# Side-chain swaps in a minibinder against tRNA pseudouridine synthase A

Target, tRNA pseudouridine synthase A from Dinoroseobacter shibae: MPRFALKIEYDGAPFAGWQRQREQPSVQGAVEAALRGLQPDHAGIAAAGRTDAGVHALGQVAHVDLARDWDPFRLSEALNAHLRPAPVAVLAAARVGEDFHARFSALERSYLFRLLVRRAPATHDAGLVWRVMNPLDVEAMREGAKYLIGKHDFTTFRSTMCQAASPVKTLDEITIEESPRDAGTEFRFHLRARSFLHNQVRSIVGTLERVGAGAWDPADVKTALEARDRAACGPVCAPQGLYLRAVRYPEDPFKPA

Starting binder, 94 residues: QEYLNFKELIRMLQQLEKELKELFQEFKGSPNFAKKLKDFLKDFKEKYYPKLDEDAKEDLFDWIAEFLFDIIKYHKDNFGDFGFDFDFFLEIFQ

In silico complex, binder last:
Amino acid sequence: MPRFALKIEYDGAPFAGWQRQREQPSVQGAVEAALRGLQPDHAGIAAAGRTDAGVHALGQVAHVDLARDWDPFRLSEALNAHLRPAPVAVLAAARVGEDFHARFSALERSYLFRLLVRRAPATHDAGLVWRVMNPLDVEAMREGAKYLIGKHDFTTFRSTMCQAASPVKTLDEITIEESPRDAGTEFRFHLRARSFLHNQVRSIVGTLERVGAGAWDPADVKTALEARDRAACGPVCAPQGLYLRAVRYPEDPFKPA
Amino acid sequence: QEYLNFKELIRMLQQLEKELKELFQEFKGSPNFAKKLKDFLKDFKEKYYPKLDEDAKEDLFDWIAEFLFDIIKYHKDNFGDFGFDFDFFLEIFQ
């Protein structure tokens, strides 16, 4: 049966996450409803990673098996027609082999976190950034972030509901970009790893905000990491700043042949 | 013991996904579902776990845990709680 990879962008705000829910809207539910408009008996989609309620994506990847061997561009356009007006879009579709799996073939996930510093509330991008009122020291945050790079026991930074086999993960990148705006400053956190623990990114950003605000010294990040205790973490920050940016594969399924 | 290469690993994981879905379809709502699921996971682990490197073991565990939470929720919503012992799952794969 023909298999297709789908690259999916979404605003997570109106959804109770990626994962289908019985009574609440989900991104998976919206995409599968659009797929039923093309093939009512489709077997469902599988995603590279789940996103929590309110979390966005710039480049989620899923796969689906369909009976028809679609032209991939036509498939993406047909899905988008059925998706409107939901804030979910198929950016690309690709015909892939039977041994492609959106989750299991993935080598790496990258996240973007958008943190807006200004005293006035967010407006045009409310729900798309985490806004904080007080100035943040970016050099202090960068210093604190350096302790998190590499292979560590991330017990401190995972949800108490996290079901991962091991809290030991390798964080390959965490960098902080400072981006001035007409009103305020946006800090963009870029994180890259093979996989992440539940709430790990939001826990790290919440902790680094404490560092940037001067409530924590940068070295307190190392102390918190080494405690291996969720109680030692800063607060989990709000989800609306977080974006699943990209998923990397051995061969990019969306690149032209 | 040689570990599965990337292609063999993906094929094994896709087969696992298929067999778990088939097991769910056959036994959902049955009083035997929890036992059938436990027996399947134990047999699968004994066969394949020695062939996996540490990264593959983590990927397998994380995927199975997510699948099990989905199944538990679906089953509870439609058939009632089936009494799956998550400690048994952890013991099998940890």

The site is mostly loops. Binder helix 1 lies along target D99, H101 and F104. Helix 3 presents acidic side chains to the target's R50, R103, K169 and R194 and, with helix 4, meets the Q163–A165 stretch.

All structures here are models, so read every effect on binding as a computed prediction, not a measurement.

Each mutant is compared with the baseline, the best design so far. Swaps are always in the binder.

## 1. F6S

F6S ranks about level with the starting design, which remains the baseline. The helix 1 phenylalanine rests against target S105 and P250, while serine holds no lasting contact. Binder D59 picks up target F104, and the ring appears dispensable.

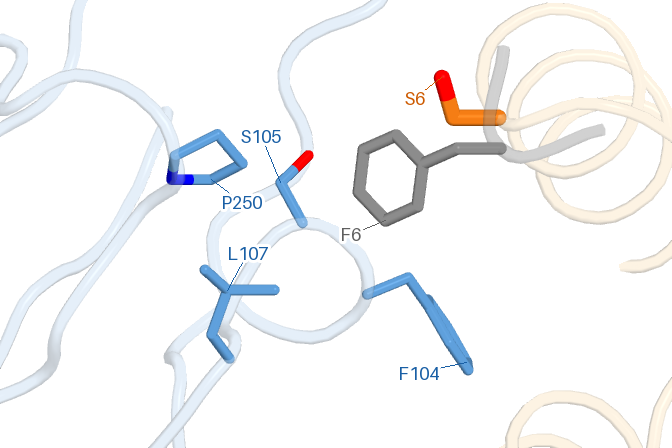
F6S near target F104, S105 and P250, with the old side chain gray, the new one orange and target residues blue. These views use one predicted model apiece and draw its polar contacts as dashes; only those that persist from model to model count as bonds in the text.

## 2. Q14M + D55S + D70E

This trio is predicted to be harmless but no help, and is dropped. In helix 1, M14 trades hydrogen bonds to target R3 and the E98 backbone for packing against D99 and H101. In helix 3, S55 hydrogen-bonds to target R194 without the former salt bridge, and E70 keeps target Q19 but loses its R50 salt bridge. Gains and losses could be cancelling.

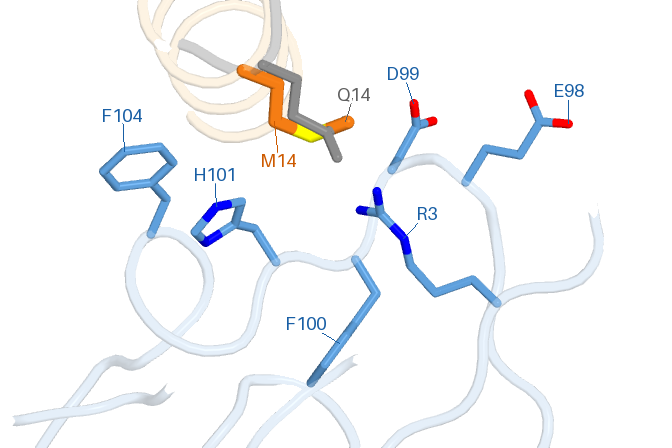
Q14M with target R3, E98, D99 and H101.

## 3. F6L + L13A

F6L + L13A leaves the ranking essentially unchanged, so the baseline stays. L6 only grazes target F104 and S105, while A13 still reaches F104 as leucine did. Neither helix 1 position seems to need its full bulk.

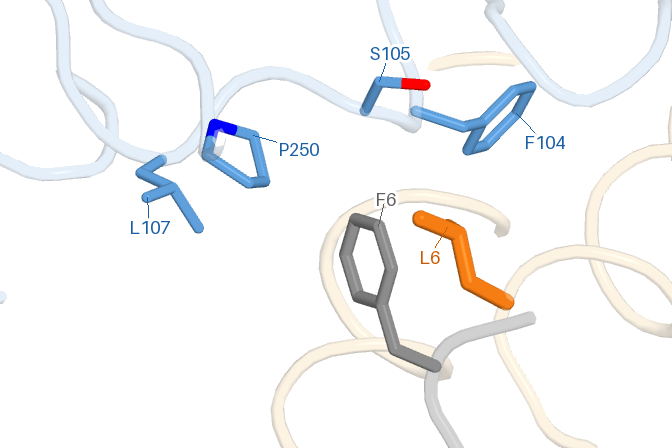
F6L beside target F104, S105 and P250.

## 4. E66Y

E66Y is predicted to impair binding severely. The helix 3 glutamate forms salt bridges with target R50 and R103, and with tyrosine the binder cannot be placed reliably. A bulky neutral ring is probably a poor fit between two positive charges.

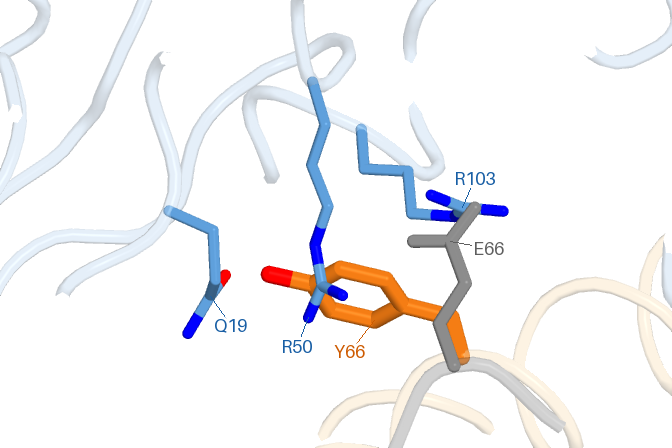
E66Y laid onto the earlier design's pose, with target Q19, R50 and R103.

## 5. D70E

Alone, D70E ranks lower. Aspartate touches target Q19 and pairs with R50, whereas the mutant yields no trustworthy complex. The charge is unchanged, so the extra methylene may misplace the carboxylate. That fits the lost salt bridge in mutant 2, where the other swaps may have compensated.

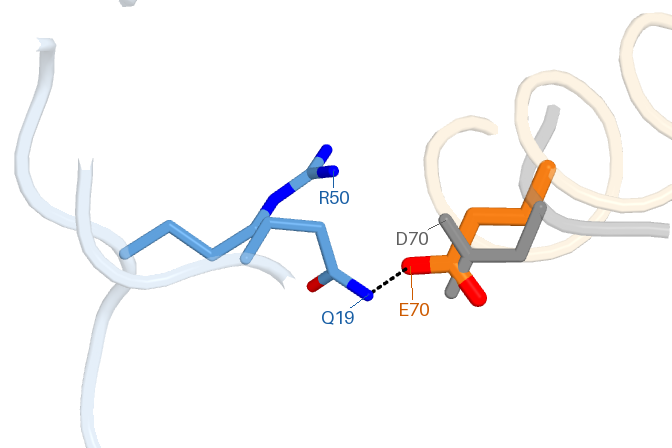
D70E next to target Q19 and R50.

## 6. Q14M

By itself, Q14M is predicted to bind far better and becomes the baseline. Methionine gives up the hydrogen bonds to target R3 and E98 but stays against H101. Nearby, binder R11 gains a salt bridge with target D99, and binder E17 now meets F104.

A flexible nonpolar chain may suit the histidine ring better than an amide that is costly to strip of water. In hindsight, the other swaps in mutant 2 probably masked this gain.

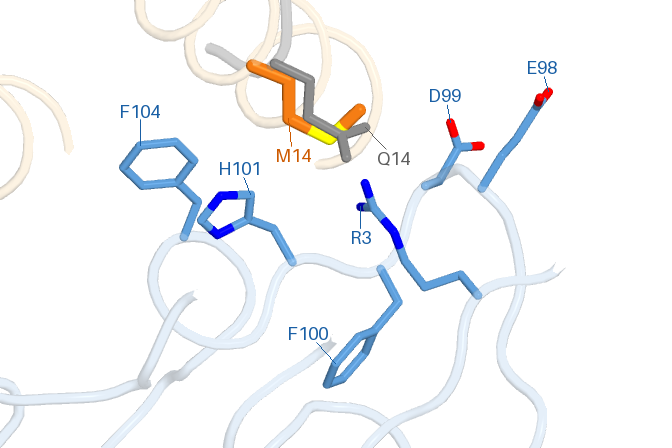
Q14M among target R3, E98, H101 and F104.

## 7. K7Y + D55Q + D59L

This combination is computed to be unfavorable. Y7 in helix 1 still touches target D99 but cannot form lysine's salt bridge. Q55 and L59 only brush target R194, which D55 leaned on and D59 paired with. Lost charge pairing is a likely cause, though no single swap can be blamed.

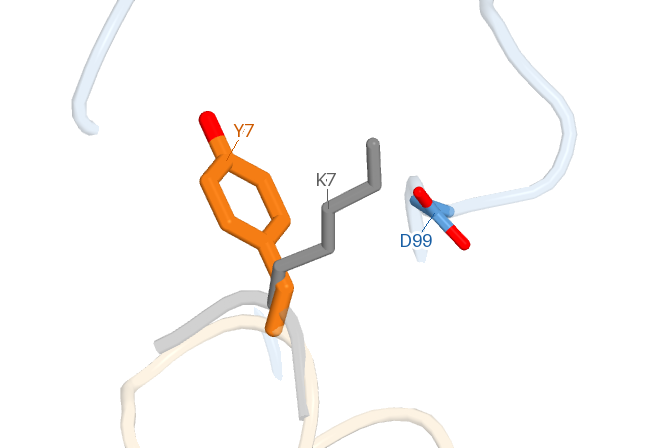
K7Y beside target D99.

## 8. W63D + D70Y

W63D + D70Y ranks far lower, and no dependable binding arrangement emerges. In the baseline, W63 in helix 3 lies against target R103 and F104, and D70 pairs with R50. The mutant removes both a broad aromatic surface and a well-placed charge, and either could explain the drop.

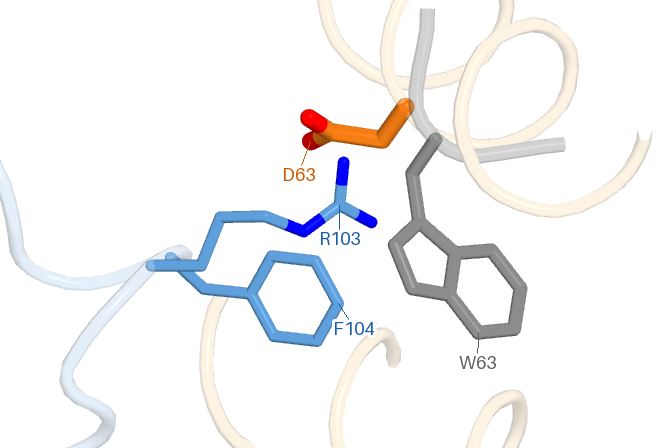
W63D with target R103 and F104.

## 9. F6I + E17D

These helix 1 swaps are predicted to be very harmful, leaving the binder's position uncertain. In the baseline, F6 meets target S105 and P250, while E17 hydrogen-bonds to H101 and touches F104. Since position 6 tolerated serine and leucine, I suspect aspartate is too short at 17. However, β-branched isoleucine could also disturb the helix.

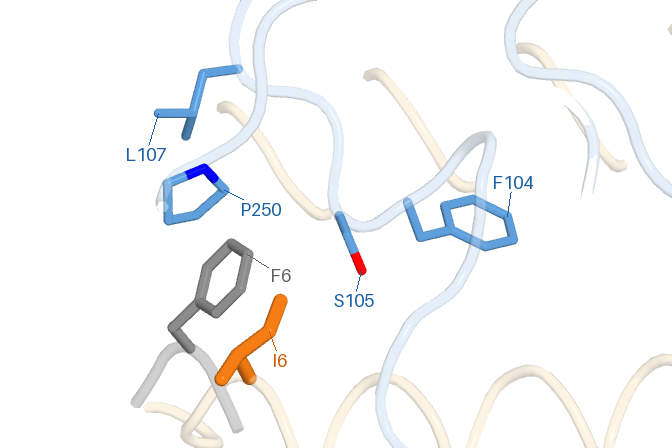
F6I near target F104, S105 and P250.

## 10. F61L + D62N + E66M

This helix 3 mutant is predicted to bind worse. L61 keeps only a trace of phenylalanine's contact with target A164–S166. N62 loses the salt bridge to target K169, and M66 still lies against R50 and R103 without pairing with either. Neutralizing two acids that face a basic surface is the likeliest problem.

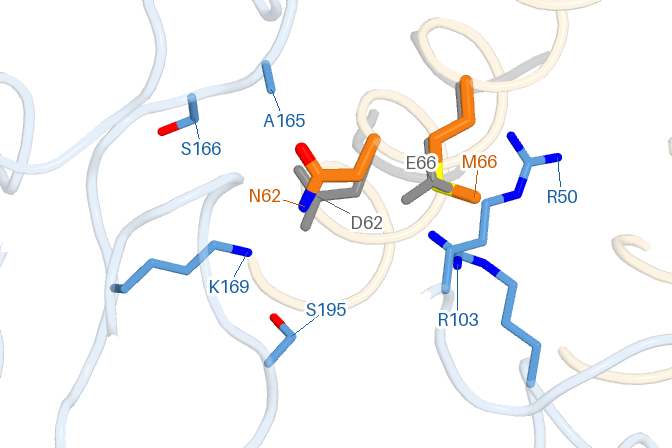
D62N and E66M with target R50, R103 and K169.

## 11. W63Y + E66D + D77E

The three together rank higher and carry forward. Y63 covers target R103 and F104 as tryptophan did. D66 keeps the R103 salt bridge and still touches R50, though it no longer pairs with it. E77, further along helix 3, retains the backbone hydrogen bond to target R22.

Elsewhere, binder K73 gains a hydrogen bond to target Q21, and binder I10 and M14 reach S105 and F104. The helices may be seated better, but the credit belongs to the set.

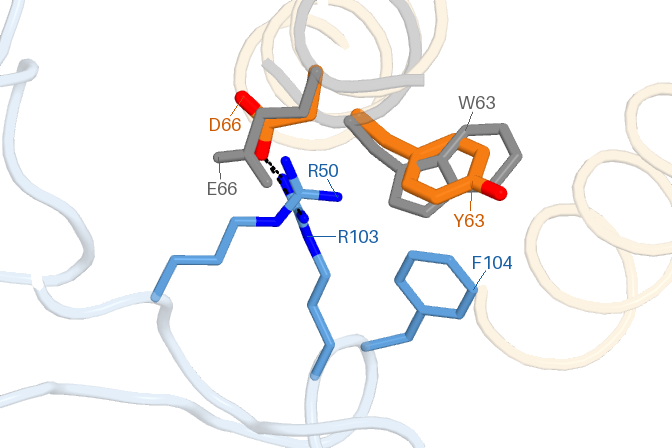
E66D and W63Y against target R50, R103 and F104.

## 12. Y63F + F89I + L90F

Predicted binding hardly moves with these swaps, and they are not kept. F63 preserves the contacts with target R103 and F104, suggesting the hydroxyl is optional. In helix 4, I89 lets go of target A164, while F90 touches it as leucine did.

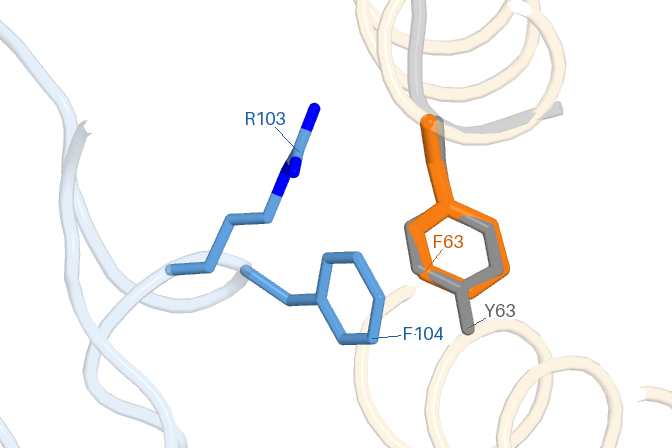
Y63F with target R103 and F104.

## 13. Y63V

Y63V is predicted to impair binding. Valine still meets target F104 but no longer R103. Binder E17 also switches from its H101 hydrogen bond to a salt bridge with R103. Tryptophan, tyrosine and phenylalanine all span R103 and F104, so an aromatic ring's reach probably matters here.

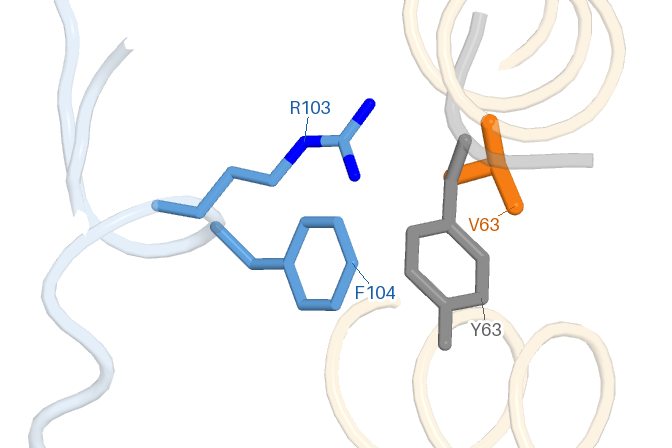
Y63V with target R103 and F104.

## 14. F61K

F61K is computed to be favorable and joins the baseline. Phenylalanine lies along target A164–S166, whereas lysine merely skims S166. The contacts don't explain the gain, although lysine may be more comfortable if this helix 3 position is partly exposed.

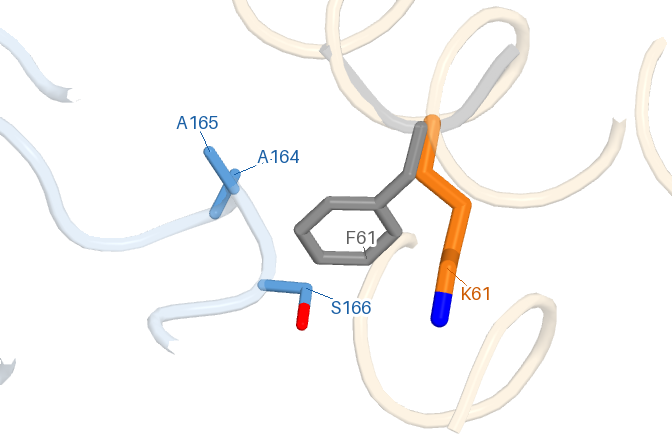
F61K beside target A164, A165 and S166.

## 15. E58S + F88N

The pair is predicted to improve binding and is kept. In helix 3, E58 has only marginal contact with target S166 and V168, while S58 hydrogen-bonds to K169. Position 88 in helix 4 has no lasting target contact before or after. The new hydrogen bond is a plausible cause, but an indirect effect of N88 cannot be excluded.

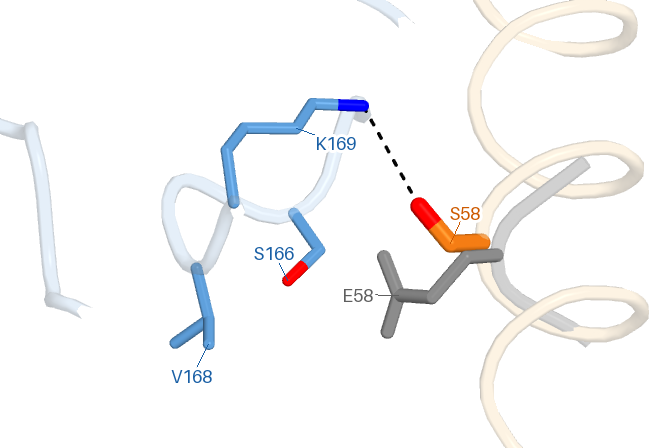
E58S near target S166, V168 and K169.

## The resulting design

The best design carries Q14M + E58S + F61K + W63Y + E66D + D77E + F88N. It ranks far higher than the start, and its interface is modelled with confidence.

Final sequence: QEYLNFKELIRMLMQLEKELKELFQEFKGSPNFAKKLKDFLKDFKEKYYPKLDEDAKSDLKDYIADFLFDIIKYHKENFGDFGFDFDNFLEIFQ

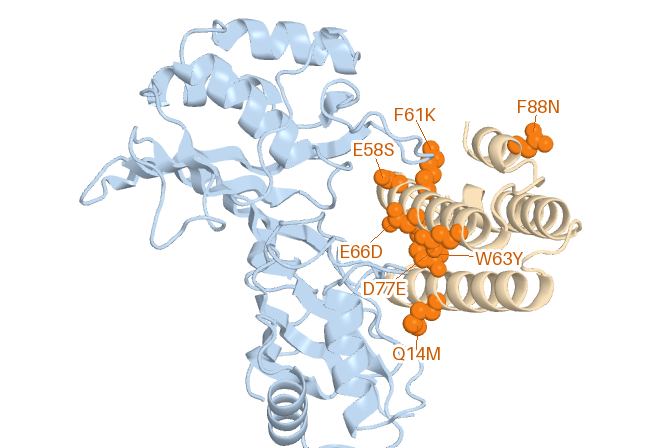
The whole final complex, with the target pale blue, the binder pale orange and side chains that differ from the start as orange spheres.

## What this target wants

The predictions favor nonpolar cover for target H101, R103 and F104: methionine at binder position 14 and an aromatic ring at 63, with E17 alongside to hydrogen-bond to H101.

They also favor matched charges. Binder D59, D62, D66 and D70 pair with target R194, K169, R103 and R50, respectively, while binder K7 and R11 pair with D99. Either acid appears workable at 66, but 70 prefers aspartate. Beside target S166 and K169, lysine at 61 is favored, as is serine at 58, tested only together with F88N.

Binder positions 6 and 13 tolerate some trimming. The models argue against tyrosine at 66, valine at 63, glutamate at 70 and removing several paired charges at once. Treat aspartate at 17 with caution too, though it was never tested alone.